# A nanobody on the surface of an anti-sigma factor antagonist

The surface this nanobody covered belonged to an anti-sigma factor antagonist from Streptomyces. It took in the face of one helix, a largely hydrophobic stretch beside it, and a polar rim of loops and strands carrying an aspartate and an arginine.

Target sequence: MTADEELDTSRPAPSVLAPAGELDMDSIGPLTAEIETALARHNSVVLDASNISFGDSMFLRLVLSTHNQGDLRIAAPSPAVTRLFRVVGADTVLRIYPTLNDALAA

Starting nanobody: QVQLVESGGGLVQPGGSLRLSCAASGRTFKYISINWVRQPPGKGLEWVSGINANGDSTTYADSVEGRFTIIRDNDKKMVYLQMTSLKTEDTAVYYCAKGFHLPQIGMLDYEGQGTQVTVSS

Residues are numbered sequentially along each chain, not by an antibody scheme. A script chose the substitutions and applied them to the parent, meaning the best design so far. All structures and effects on binding came from computation, and none from experiment.

## The helix face and the polar rim

The first mutant was F100V. The binder's Phe100 lay against Leu64, Asn68 and Val93 of the target. The mutant complex was predicted to hold together far more tightly, and this design became the parent. Val100 kept both hydrophobic partners and gave up Asn68, suggesting that a compact side chain fitted this spot better than a ring.

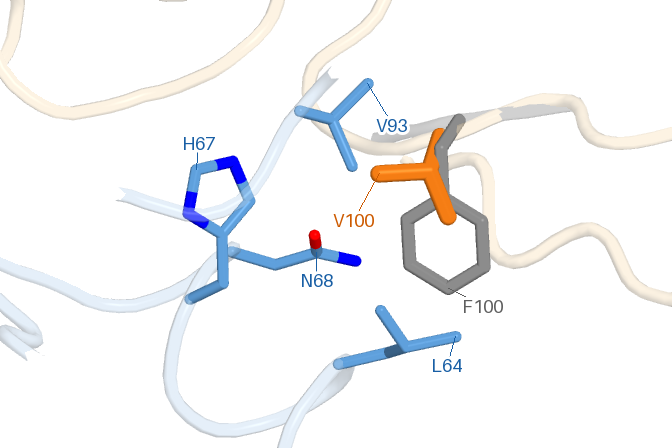
F100V, with the old side chain in gray, the new one in orange, and target Leu64, His67, Asn68 and Val93 in blue. Only one of the repeated predictions is pictured each time, with dashes for its possible hydrogen bonds; some don't hold up in repeat predictions, and the text doesn't count them.

Y31W+N52Q replaced the binder's Tyr31, which rested on target Asp71 and Arg95, and Asn52, which hydrogen-bonded to the backbone of target Thr92. The pair pushed predicted binding downward and was dropped. Trp31 kept the same partners, Gln52 traded the hydrogen bond for contact with target Val93, and binder Ile32 reached target Gly70. Extra bulk at either position may have been responsible.

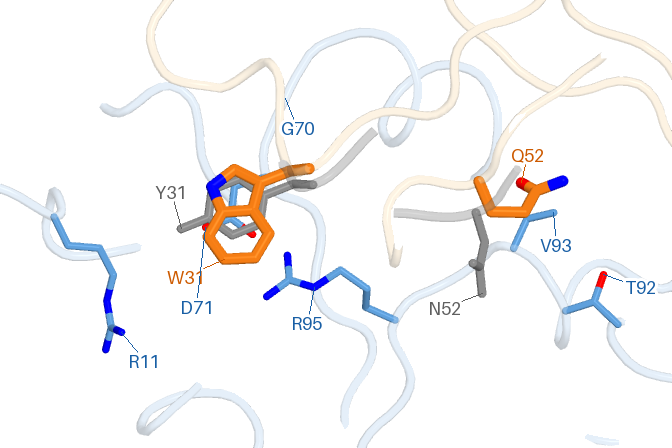
Y31W+N52Q beside target Asp71, Thr92, Val93 and Arg95.

In Y31D+I32L, the same tyrosine changed along with Ile32, which touched target Asn68. The change badly hurt modelled binding, so the parent stayed. No reliable arrangement of the complex emerged, though losing a ring and placing a negative charge near target Asp71 were plausible causes.

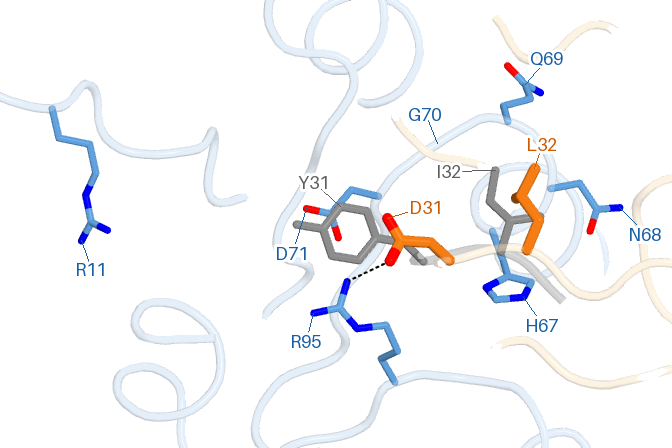
Y31D+I32L with target His67 through Asp71, Arg11 and Arg95.

S33K+I105L altered the binder's Ser33, hydrogen-bonded to target His67, and Ile105, which leaned on target Leu60, Arg61 and Leu64. For this mutant, binding was expected to deteriorate sharply, and it was discarded. Its placement on the target was uncertain. A long, charged lysine may not have fitted where serine approached the helix so closely.

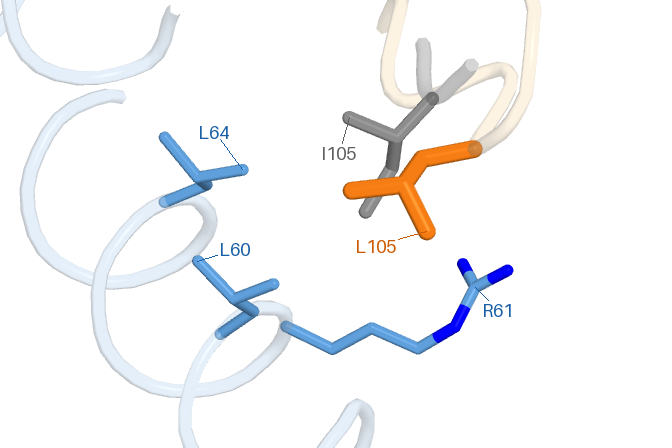
I105L against target Leu60, Arg61 and Leu64.

I32N+G99L changed two binder residues at target Asn68: Ile32 sat against it and Gly99 grazed it. The computed complex was far weaker than the parent's, and neither substitution was kept. There was no dependable structure to inspect, but replacing glycine could have crowded the interface or strained the binder's loop.

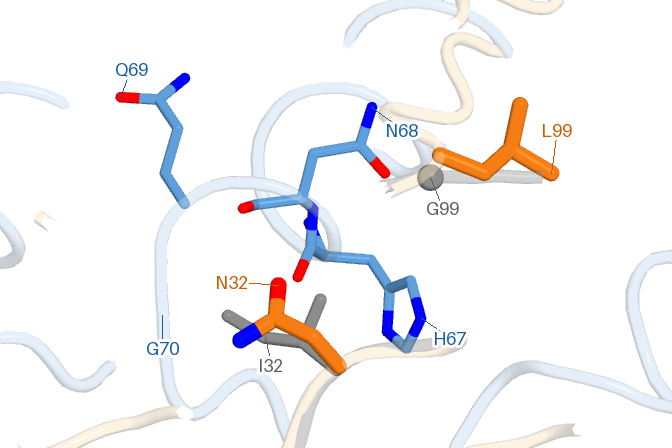
I32N+G99L laid onto the parent's pose, near target His67 through Gly70.

## The edges of the site, around target Asp71 and Thr92

T28E+N52Y replaced the binder's Thr28, which touched target loop residues Asn43 and Gly70, and Asn52, the partner of target Thr92. The pair moved predicted binding down and was set aside. Glu28 kept only Asn43 and sat near target Asp71, where like charges probably repelled, while Tyr52 lost the hydrogen bond and met target Val93. Binder Ile32 also left target Asn68. New hydrogen bonds from binder Asn54 and Asp109 apparently did not compensate.

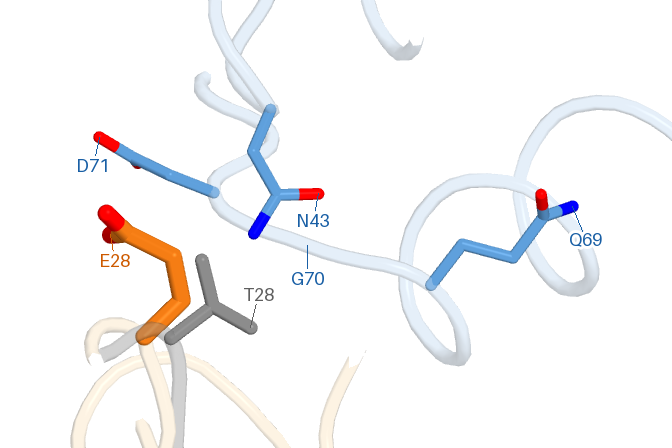
T28E among target Asn43, Gln69, Gly70 and Asp71.

S33T+S57H changed the serine bonded to target His67 and the binder's Ser57, which only brushed target Thr92. The change helped predicted binding, making this the new parent. Thr33 preserved the hydrogen bonds to His67, and His57 settled against Thr92, although binder Asn52 lost its bond there. Either threonine's added methyl or histidine's broader contact could have supplied the gain.

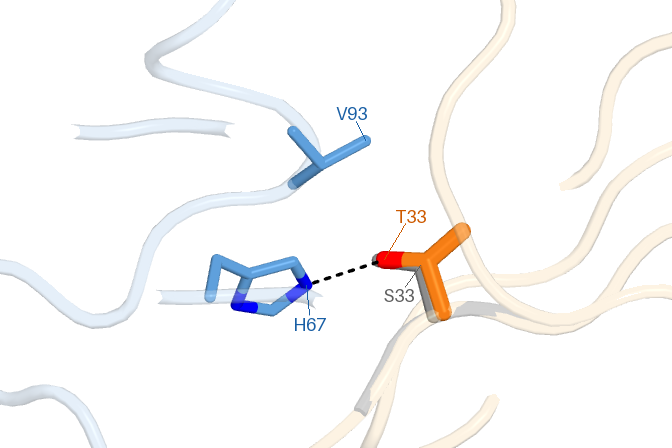
S33T beside target His67 and Val93.

Y31N stood alone, replacing the binder's ring on target Asp71 and Arg95. For this mutant, modelled binding fell steeply, and tyrosine stayed. Asn31 still reached both residues, so the ring's broad, flat surface probably mattered more than simply being within reach.

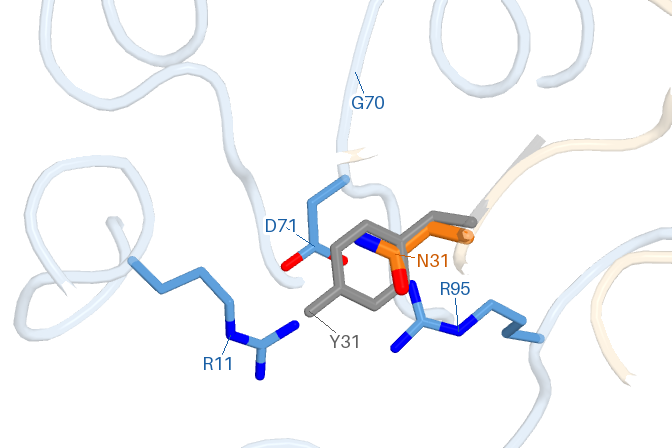
Y31N with target Arg11, Gly70, Asp71 and Arg95.

Y31F+I32L changed that tyrosine and its neighbour Ile32, which by then only skimmed target His67, Asn68 and Gly70. The complex was predicted to be tighter than the parent's, and both substitutions were carried forward. Phe31 held target Asp71 and Arg95 without a hydroxyl, and Leu32 made firmer contact with Asn68 and Gly70, perhaps through a better-matched shape. Since I32L also appeared in Y31D+I32L, aspartate became the likelier cause of that earlier loss.

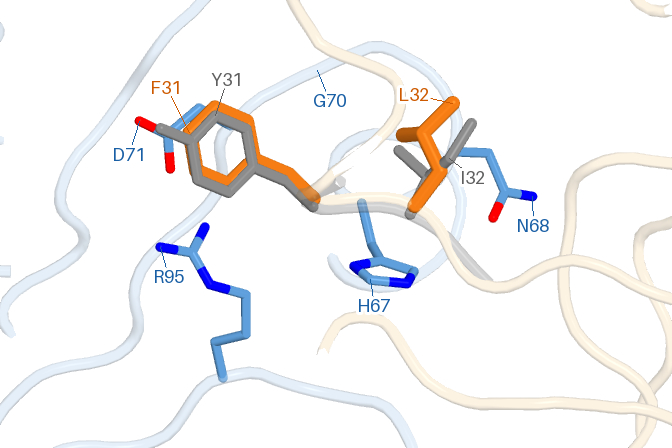
Y31F+I32L against target His67, Asn68, Gly70, Asp71 and Arg95.

F31W enlarged the binder's ring over target Asp71 and Arg95. It pushed computed binding downward, so phenylalanine remained. Trp31 kept both partners, but binder Leu32 slipped off target Gly70, suggesting that the larger ring disturbed its neighbour.

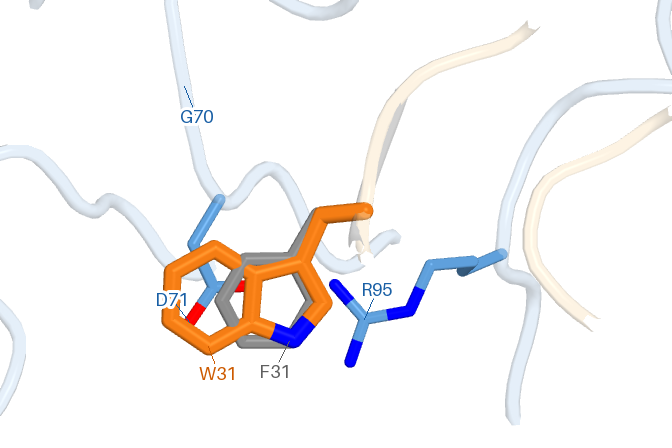
F31W near target Gly70, Asp71 and Arg95.

A53S+G106I involved the binder's Ala53, in glancing contact with target Arg95, and Gly106, which had no consistent target partner. The change improved predicted binding, and the mutant became the parent. Ser53 still only grazed Arg95 and Ile106 found no lasting partner, so the contacts did not explain the gain.

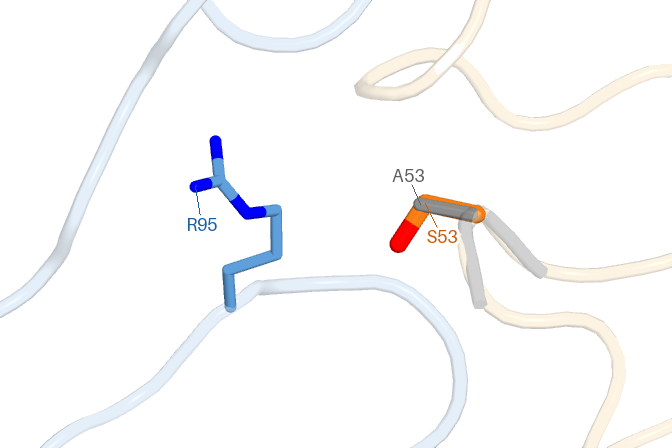
A53S beside target Arg95.

## The binder's loops and the target's helices

G99E+P103T replaced the binder's Gly99 and Pro103, which lightly touched target Asn68 and Val88, respectively. For this mutant, binding was expected to worsen greatly, and the parent stood. The model could not place it with confidence. Glycine and proline both shape backbones, so either replacement might have distorted the loop.

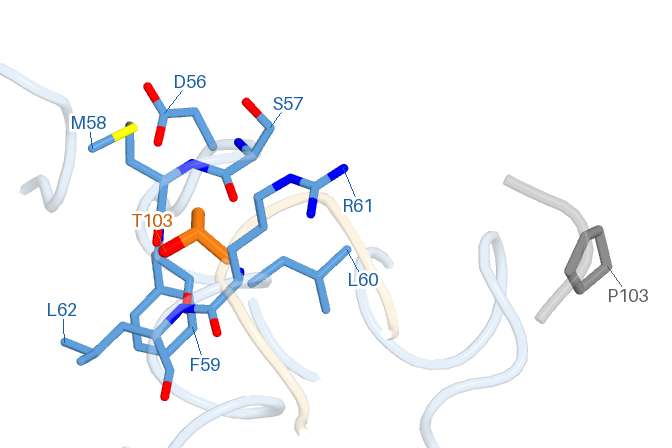
P103T laid onto the parent's pose, with target Asp56 through Leu62.

L32F+G99F put rings in place of the binder's Leu32, which lay on target Asn68 and Gly70, and Gly99, at the fringe of Asn68. The mutant was predicted to bind far less tightly than the parent and was dropped. Again, no trustworthy pose appeared. Crowding around Asn68 was a reasonable guess.

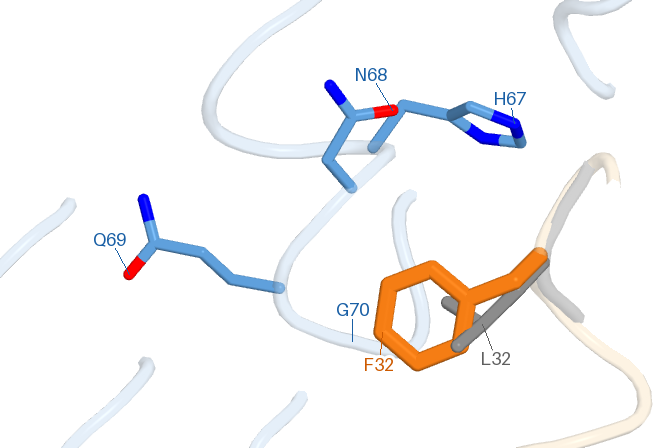
L32F laid onto the parent's pose, beside target His67 through Gly70.

L32H+T33M changed the same leucine and Thr33, the binder's hydrogen-bonding partner for target His67. The pair drove modelled binding far down and was not kept. His32 retained leucine's contacts and bonded to the His67 backbone, but Met33 lost its hydrogen bonds and met target Val93 instead. Binder Thr28 also left the target's loops. These losses seemed to outweigh the gains, which included a bond from binder Lys98 to the target's Asn68 backbone.

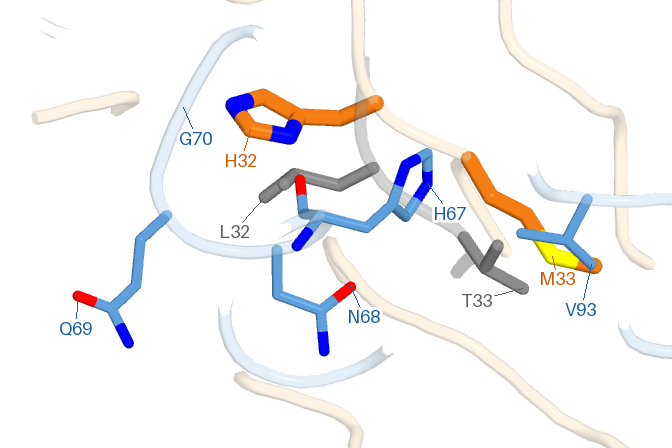
L32H+T33M with target His67 through Gly70 and Val93.

N54D added a charge at the binder's Asn54, which had no persistent contact with the target. The change was roughly neutral for predicted binding, and the parent was retained. Asp54 likewise found no partner, which probably explained the indifference.

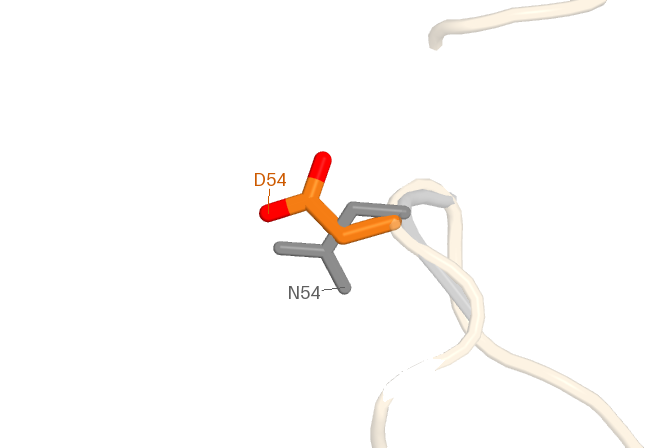
N54D, with no target residue close enough to be drawn.

F31V+T33D replaced the binder's ring on target Asp71 and Arg95 and its threonine at target His67. For this mutant, computed binding deteriorated greatly, leaving the parent in place. Val31 kept its partners, while Asp33 still bonded to His67 and touched target Val93 but lost the backbone hydrogen bond. Binder Thr28 and Leu32 both left target Gly70, suggesting that their loop had shifted.

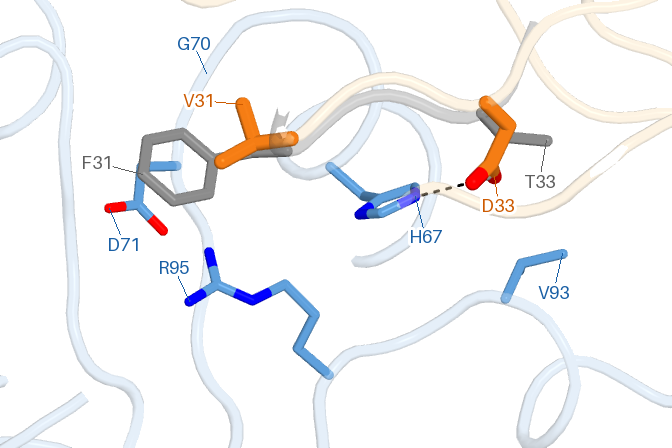
F31V+T33D among target His67, Gly70, Asp71, Val93 and Arg95.

V100T+L102R introduced polar side chains at the binder's Val100, on target Leu64 and Val93, and Leu102, on target Gly89 and Ala90. The predicted complex was far looser than the parent's, and the mutant was discarded. Both new residues only skimmed the target, despite added contacts from binder Gln104, Ile105 and Met107. This largely nonpolar patch probably offered little to a hydroxyl or a charge.

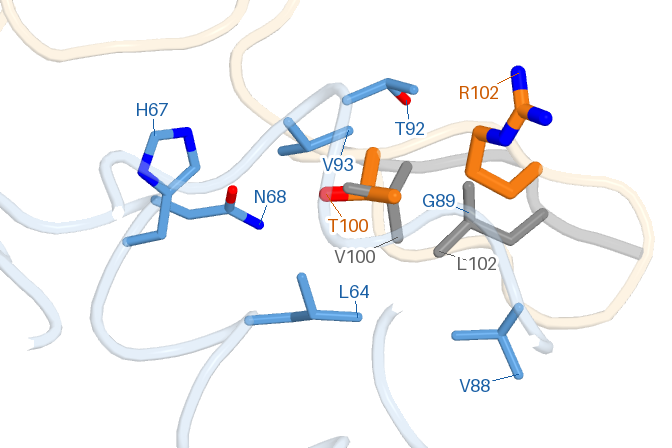
V100T+L102R near target Leu64, Asn68, Val88, Gly89, Thr92 and Val93.

## The whole interface

The best design carried Y31F+I32L+S33T+A53S+S57H+F100V+G106I. It was predicted to bind far better than the starting nanobody, with a confidently modelled interface.

Final sequence: QVQLVESGGGLVQPGGSLRLSCAASGRTFKFLTINWVRQPPGKGLEWVSGINSNGDHTTYADSVEGRFTIIRDNDKKMVYLQMTSLKTEDTAVYYCAKGVHLPQIIMLDYEGQGTQVTVSS

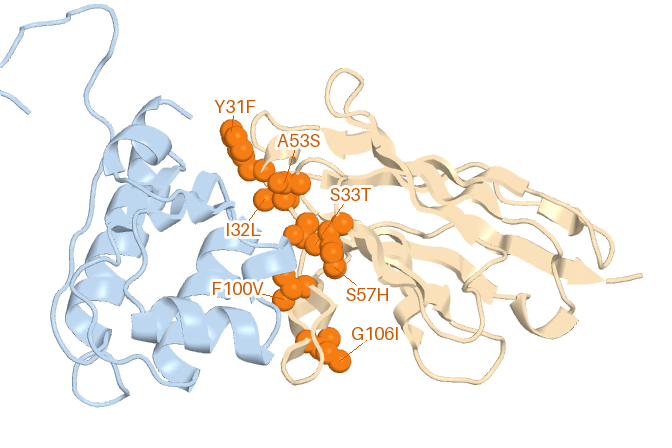
The final complex, with the target in pale blue, the binder in pale orange and side chains that differ from the start as orange spheres.

The predictions favored hydrophobic binder residues over the target's helices: Val100 on Leu64 and Val93, Leu102 on Gly89 and Ala90, and Ile105 and Met107 around Leu64. Valine in place of phenylalanine at 100 was the only gain traced to a single substitution.

At the rim, they favored a single aromatic ring at binder position 31, lying on target Asp71 and Arg95, followed by leucine at 32 and a small hydroxyl-bearing residue at 33 to hydrogen-bond with target His67. Binder Thr28 covered the adjoining target loops, while His57 and Asn52, its hydrogen bond restored in the final model, engaged target Thr92.

They disfavored a small side chain or tryptophan at binder position 31. The other warnings came only from paired substitutions and were less certain: an acid at 28, long or charged residues at 33, larger residues at 52, polar ones at 100 and 102, and replacing Gly99, which left the pose unresolved every time it was tried.